Biochemist: The target is a phage tail protein from Enterobacterales, or possibly one domain of it: MTEKYNLKALKAALLKSDEHVIEVPMFGTKTFIRRLKAAELQANEDGMKGAIESGDMNEAARLNVELLLSCFTTPDGNRIPAASLPTVDELLAAHDNPTLVEAISTVKRHAVGTLEDAEKN

The starting binder is a nanobody, numbered sequentially rather than by an antibody scheme: EVQLVESGGGLVQPGGSLTLSCAASGSNFELTPIAWYRQAPGKKRELVAEIFGTGHTNYMDSVKGRFTISRDNAKNSVYLQMNSLRAEDTAVYYCAAYDLFGVNDRYSHWGQGTLVTVSS

Here is the predicted structure of the unmutated complex.
């Protein structure tokens, strides 16, 4: 009798993933960001589409800042509790739009795997 | 709505130089990241260089040290200075503007493209 293939172990292995944490300067300081999962990107894109279709540009901006805040990790790659991060409103109040746009673009680009190539330049 | 017009493409010899221009119209130019992309025949479109509203720049590896992106907010324009051109730089070059609140695309407003041919 051959040993049975362990389907529970296979399921766990297929779901295991690397956070792909990188160090990036943002907001005048050294930050660490993880790579967004495909489902997180899709949820953000769906939310953006809904906000734009309803004409709610403030909600569109908030969704992007919310996504940005979710990307920050410790240097060891651990998620940061929400209480240890600014709120969306606090971040919007603290920074100008060019700074926020650059930060949001940086985390979205890391999610698609192109940021490392650009930064090597 | 942002409209973009590229110019400055042409035929140039290897080792030569060319300056591409991207004239933008619309509001929020000073806030808006602008990028140059290129697409060679039969290849995927690739990011060449970008410049953020902060003034920070990024370049693809193969053009770093040879290409310089700059912006002039008084003229609502972005420039790509291309030096030490090589045959592999032959492509249609597109200027693109970041959609600040876009749904699915970080760069969603595109110009018509300008052809750069590097050939002896």
């Amino acid at each position: 009798m051959t040993e049975k293939y362990n389907l529970k172990a296979l399921k766990a292995a297929l779901l295991k993933s690397d956070e792909h944490v990188i160090e990036v300067p943002m907001f005048g300081t050294k930050t660490f960001i993880r790579r967004l999962k495909a489902a997180e990107l899709q949820a953000n894109e769906d939310g953006m589409k809904g906000a734009i279709e309803s004409g709610d540009m403030n909600e569109a901006a908030r969704l992007n800042v919310e996504l940005l805040l979710s990307c920050f990790t410790t240097p060891d790659g651990n998620r940061i509790p929400a209480a240890s991060l600014p709120t969306v409103d606090e971040l919007l109040a603290a920074h100008d739009n060019p700074t926020l746009v650059e930060a949001i673009s940086t985390v979205k680009r890391h999610a698609v795997g192109t940021l490392e190539d650009a930064e090597k330049n | 709505e942002v409209q973009l017009v590229e110019s400055g493409g042409g035929l140039v010899q290897p080792g030569g130089s060319l300056t591409l221009s991207c004239a933008a119209s619309g509001s929020n130019f000073e806030l808006t990241p602008i990028a140059w992309y290129r697409q060679a025949p039969g290849k995927k479109r690739e990011l060449v260089a970008e410049i953020f509203g902060t003034g920070h720049t990024n370049y693809m590896d193969s053009v770093k040290g040879r290409f310089t992106i700059s912006r002039d907010n008084a003229k609502n324009s972005v420039y790509l200075q291309m030096n030490s051109l090589r045959a592999e730089d032959t492509a249609v070059y597109y200027c693109a503007a970041y959609d600040l609140f876009g749904v699915n695309d970080r760069y969603s407003h595109w110009g018509q493209g300008t052809l750069v041919t590097v050939s002896s």

How does it sit?

Structural biologist: All structures and outcomes here come from computation, not measurement. In CDR1, Leu31 rests on target Asn97 and Pro98, and Pro33 on target Val101. In CDR2, Phe52, Thr54 and His56 gather around target Glu102, while Glu50 forms a salt bridge with target Arg109. CDR3 lays Tyr98, Leu100, Phe101 and Val103 against target Ser105, Val101, Met57 and Glu45, respectively, and its Arg106 lies against target Arg109.

Biochemist: What does His56Tyr do in the binder's CDR2?

Structural biologist: It is far inferior to the start by the score. Histidine touches and hydrogen-bonds to target Glu102, whereas the tyrosine variant has no reliable placement. The longer side chain may be unable to reproduce that bond.

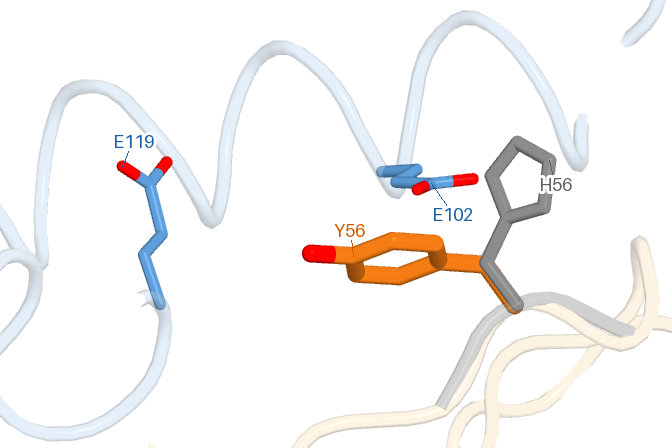
His56Tyr is overlaid on the earlier pose near target Glu102 and Glu119, with the old side chain gray, the new one orange and target residues blue. The close-ups each come from a single predicted structure, whose polar contacts are dashed; only those that persist from model to model count as bonds in the text.

Biochemist: And Leu100Gln, in CDR3?

Structural biologist: The two designs are about level by the score, so the start stays. Glutamine meets target Val101 as leucine does. Elsewhere, binder Asp105 gains contact with target Lys108, and binder Arg106 leaves target Arg109, without net benefit.

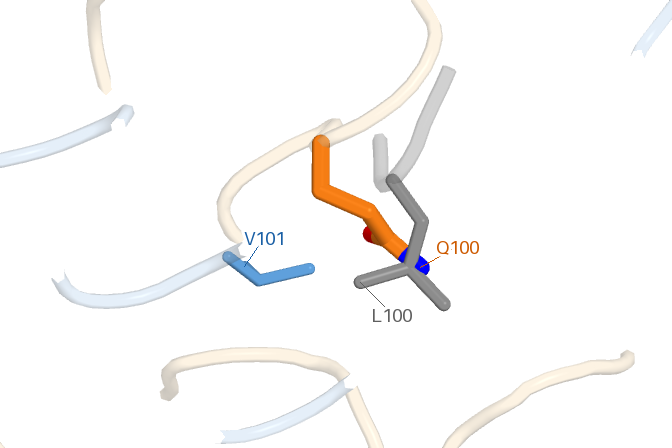
Leu100Gln appears beside target Val101.

Biochemist: What about Pro33Leu + Asn58Asp, spanning CDR1 and CDR2?

Structural biologist: That pair is inferior by the score. Pro33 sits on target Val101, and Asn58 only grazes target Arg109 and Ala118. The variant's pose is uncertain, so I cannot separate losing proline's rigid ring from adding a charge.

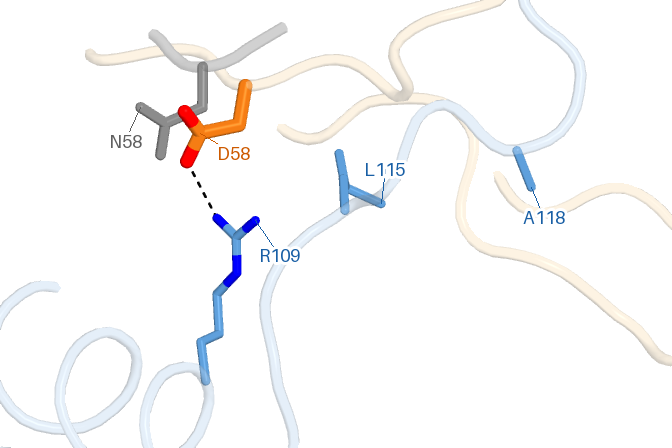
Asn58Asp is shown with target Arg109, Leu115 and Ala118.

Biochemist: How does Phe52His + Gly53Thr fare in CDR2?

Structural biologist: By the score, it is far inferior. Phe52 leans on target Glu102, and Gly53 just reaches target Pro98. No dependable pose emerges afterward; either the smaller, more polar ring or the bulk replacing glycine could be responsible.

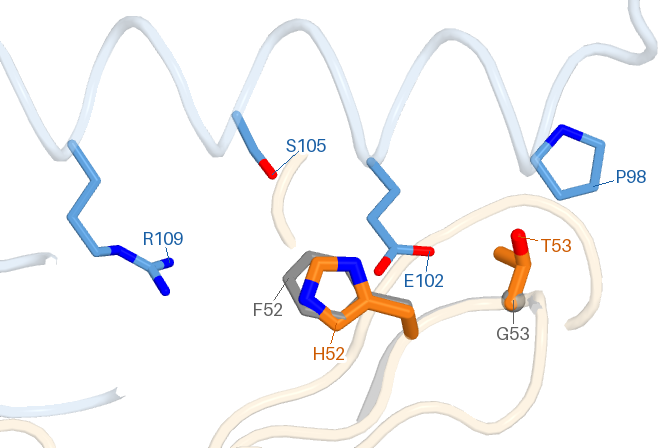
Phe52His + Gly53Thr is superimposed on the earlier pose, with target Pro98, Glu102, Ser105 and Arg109.

Biochemist: What happens with Leu100Ile + Asp105Gly in CDR3?

Structural biologist: This step is far superior by the score and becomes the best design so far. Ile100 only brushes target Val101 and Asn64, where leucine presses on the valine. Gly105 skims target Lys108 and Arg109, whereas aspartate has no lasting partner. The binder shifts, bringing Thr54 onto target Thr99, taking Phe101 off target Ala60 and separating Arg106 from target Arg109. Less repulsion between the arginines may help, but they also part with Leu100Gln, so that is an incomplete explanation. Neither mutation can be credited alone.

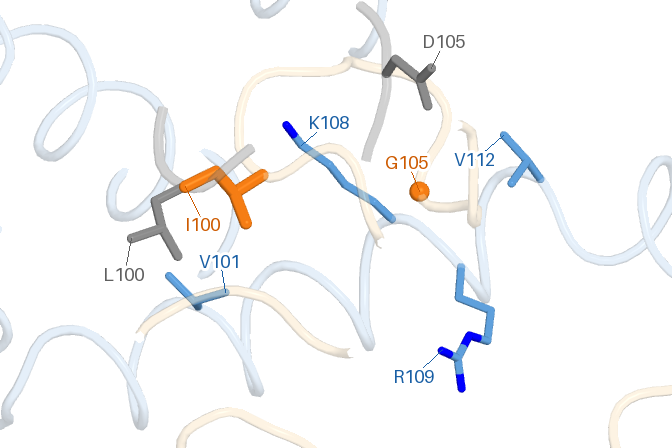
Leu100Ile + Asp105Gly is drawn with target Val101, Lys108, Arg109 and Val112.

Biochemist: And Asn104Asp + Arg106Gly in the same loop?

Structural biologist: The result is superior by the score, and both mutations carry forward. Asn104 lightly touches target Lys108 and Val112, and Arg106 target Glu116; neither replacement holds a steady contact. However, the pose moves again: binder Tyr98 meets target Arg109, binder Ile100 settles on target Val101, and the backbone of binder Gly105 hydrogen-bonds to target Thr114. A more negative, more flexible loop plausibly suits this basic patch.

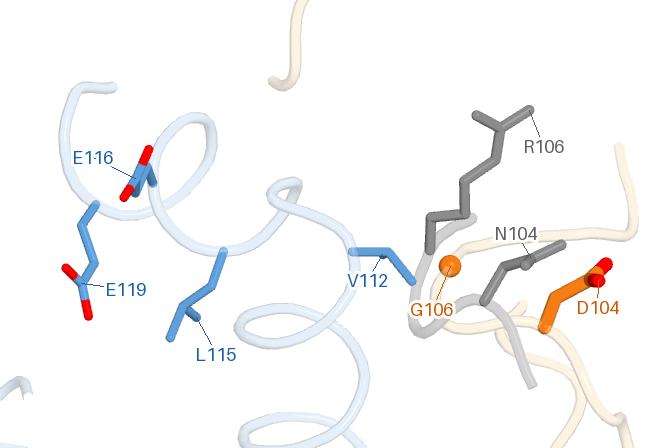
Asn104Asp + Arg106Gly appears with target Val112, Leu115, Glu116 and Glu119.

Biochemist: What comes of Thr54Ile + Phe101Tyr?

Structural biologist: It is far inferior by the score to the best design so far. Thr54 fits against target Pro98, Thr99 and Glu102, hydrogen-bonding to the glutamate, while Phe101 touches target Met57. The variant cannot be placed with confidence. Isoleucine removes a bonding hydroxyl and tyrosine adds one near a nonpolar surface, and either might hurt.

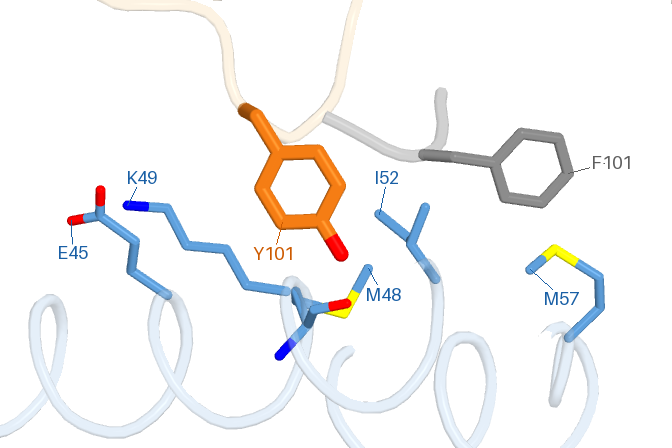
Phe101Tyr is laid onto the earlier pose among target Glu45, Met48, Lys49, Ile52 and Met57.

Biochemist: How about Tyr98Glu, in CDR3?

Structural biologist: This mutation is superior by the score and is kept. Tyrosine simply rests against target Ser105 and Arg109, whereas glutamate hydrogen-bonds to the serine and forms a salt bridge with the arginine. That polar pairing probably explains the gain. Nearby, binder Asp104 now contacts target Val112, and the backbone of binder Gly105 switches its hydrogen bond from target Thr114 to Arg109.

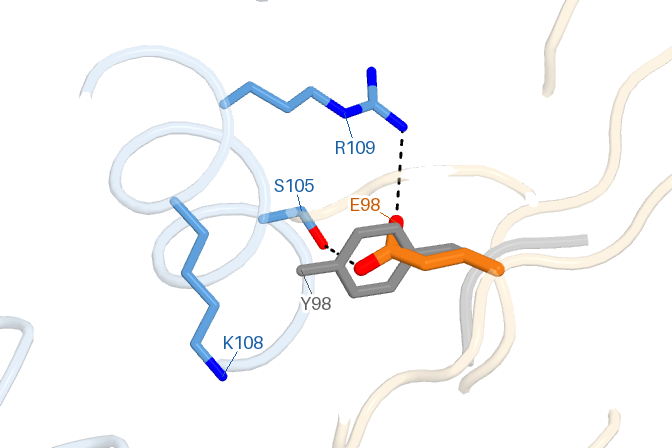
Tyr98Glu is shown beside target Ser105, Lys108 and Arg109.

Biochemist: Where does Phe52Ala + Asp104Asn land?

Structural biologist: The score rates it far inferior. Phe52 by now covers target Glu102 and Arg109, and Asp104 touches target Val112; the variant has no trustworthy pose. Earlier designs dock with Asn104, so I suspect the missing aromatic ring, though this step does not isolate it.

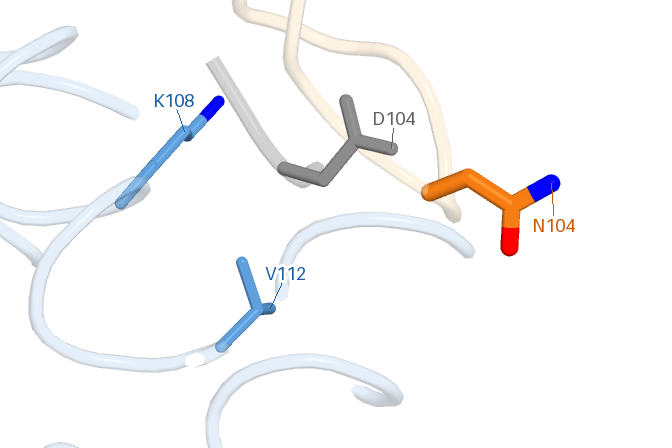
Asp104Asn is overlaid on the earlier pose near target Lys108 and Val112.

Biochemist: And Gly53Ser + Ile100Phe?

Structural biologist: This combination is far inferior by the score. Gly53 lies at the edge of target Pro98, and Ile100 against target Val101. Both replacements are larger, so crowding is possible, but the resulting pose is too uncertain to tell.

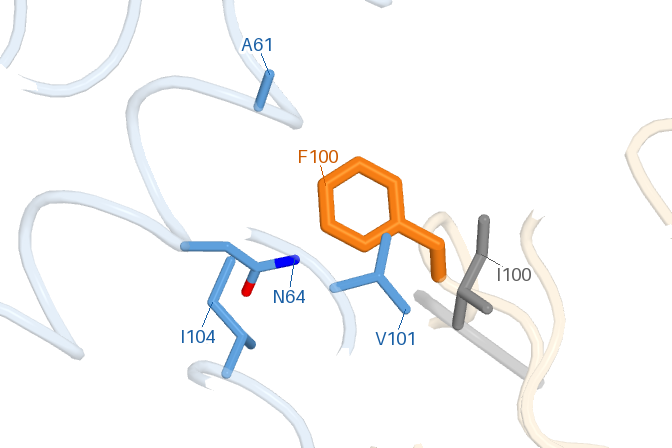
Ile100Phe appears with target Ala61, Asn64, Val101 and Ile104.

Biochemist: What does Gly53Trp do by itself?

Structural biologist: It leaves the design far inferior by the score. Glycine's faint contact with target Pro98 gives way to an unresolved arrangement. CDR2 may need glycine's small size or backbone freedom here, which would also fit the pairs containing threonine and serine.

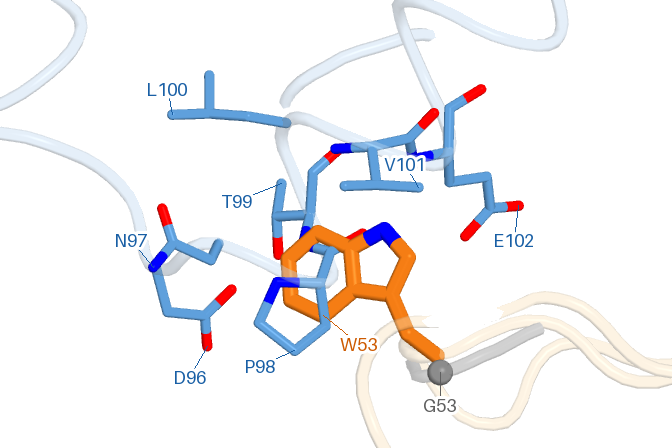
Gly53Trp is superimposed on the earlier pose beside target residues Asp96 through Glu102.

Biochemist: How does Pro33Glu + Thr54Ile compare?

Structural biologist: By the score, that step is far inferior. It puts a charge where proline meets nonpolar target Val101 and removes the hydroxyl suited to bonding with target Glu102. No convincing pose results. Both variants containing Thr54Ile fare badly, but each carries another mutation.

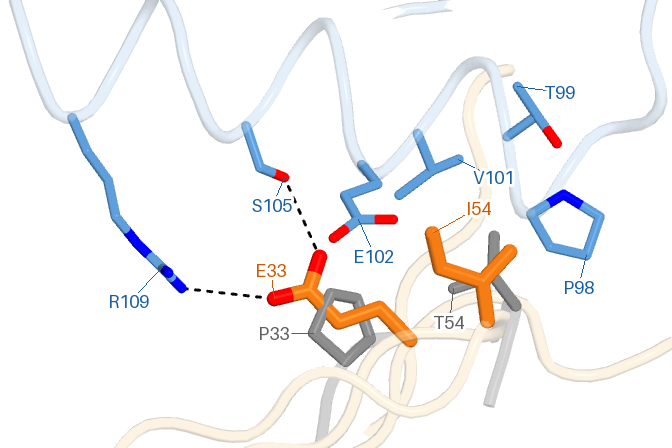
Pro33Glu + Thr54Ile is drawn with target Pro98, Thr99, Val101, Glu102, Ser105 and Arg109.

Biochemist: And Pro33Arg alone?

Structural biologist: Arginine there is far inferior by the score. It trades proline's contact with target Val101 for a hydrogen bond to target Ser105 and a place against the likewise positive target Arg109. Binder Glu98 loses its salt bridge, and binder Phe101 loses a contact with target Ala60 that the best design so far has regained. The new bond apparently cannot offset the repulsion and lost packing.

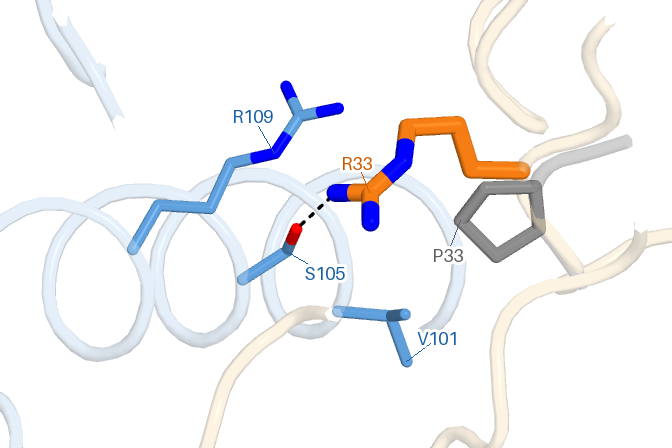
Pro33Arg is shown near target Val101, Ser105 and Arg109.

Biochemist: What is the effect of Glu50Arg, in CDR2?

Structural biologist: The variant is far inferior by the score. Glutamate pairs with target Arg109, and with the charge reversed the binder finds no reliable position. Attraction has probably become repulsion.

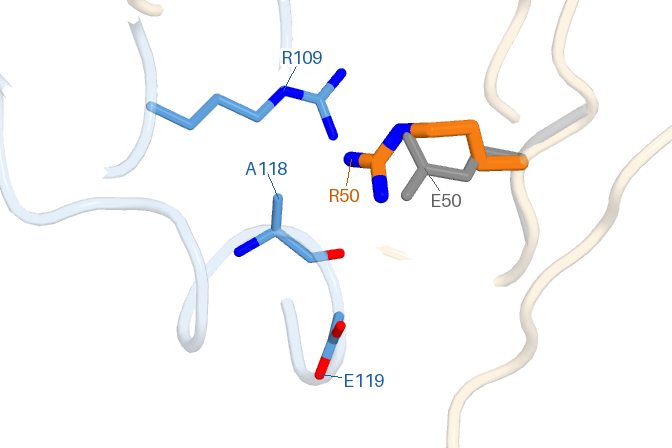
Glu50Arg is laid onto the earlier pose with target Arg109, Ala118 and Glu119.

Biochemist: What about Leu31Met + Glu50Arg?

Structural biologist: Together they are also far inferior by the score. Flexible methionine replaces the leucine on target Asn97 and Pro98, the same salt bridge is removed, and the pose is uncertain. Glu50Arg suffices for a large loss, so this says little about methionine.

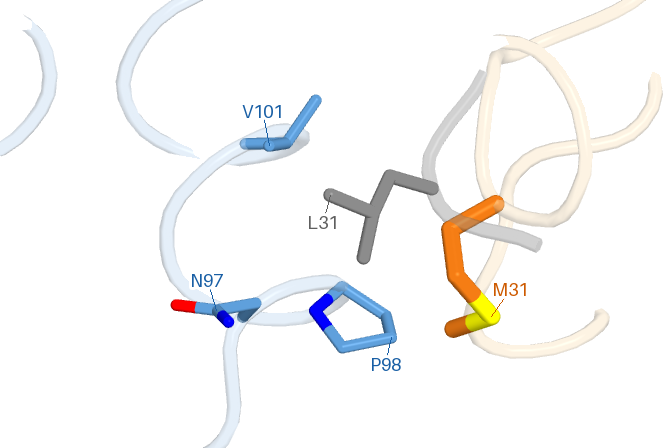
Leu31Met is overlaid on the earlier pose beside target Asn97, Pro98 and Val101.

Biochemist: And Phe52Asn + Gly102Glu?

Structural biologist: The score marks this pair as far inferior. Phe52 lies across target Glu102 and Arg109, while the backbone of Gly102 in CDR3 hydrogen-bonds to target Lys108. No clear placement emerges for the variant. Asparagine offers less packing surface, and glutamate might distort the loop, but their effects cannot be separated.

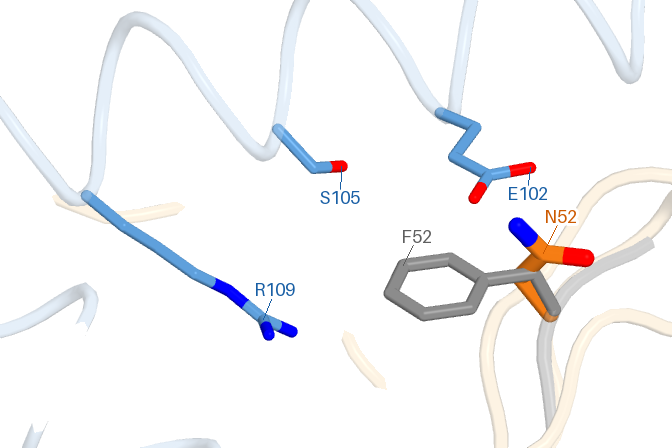
Phe52Asn is superimposed on the earlier pose near target Glu102, Ser105 and Arg109.

Biochemist: Which design is best overall?

Structural biologist: The one carrying Tyr98Glu + Leu100Ile + Asn104Asp + Asp105Gly + Arg106Gly, all in CDR3. It is far superior to the start by the score, with a confidently predicted interface. Its sequence is: EVQLVESGGGLVQPGGSLTLSCAASGSNFELTPIAWYRQAPGKKRELVAEIFGTGHTNYMDSVKGRFTISRDNAKNSVYLQMNSLRAEDTAVYYCAAEDIFGVDGGYSHWGQGTLVTVSS

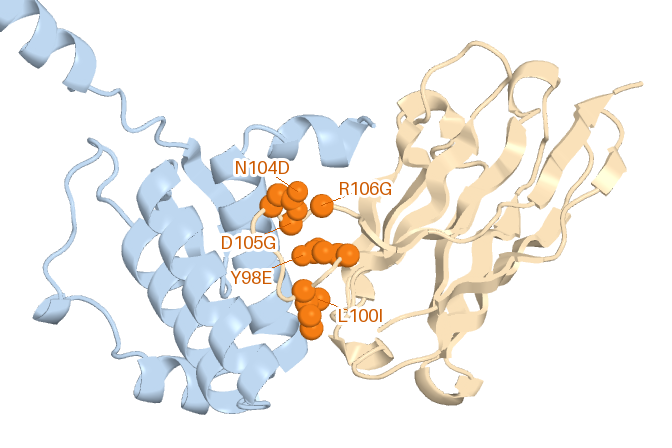
The whole final complex shows the target in pale blue and the binder in pale orange, with side chains that differ from the start as orange spheres.

Biochemist: What does this target want from a binder?

Structural biologist: The predictions favor acidic side chains at binder positions 50 and 98, both paired with target Arg109. Around target Glu102, they favor the binder's hydrogen-bonding Thr54 and His56 and aromatic Phe52. Nonpolar packing comes from binder Leu31 on target Pro98, binder Pro33 and Ile100 on target Val101, and binder Phe101 among target Met48, Ile52, Met57 and Ala60. Binder Gly102 and Gly105 add backbone hydrogen bonds to target Lys108 and Arg109.

They disfavor arginine at binder positions 33 and 50, near target Arg109, as well as tyrosine at 56 and bulk at 53. Shrinking binder Phe52 or removing the hydroxyl of binder Thr54 also looks risky, although that evidence comes only from paired mutations.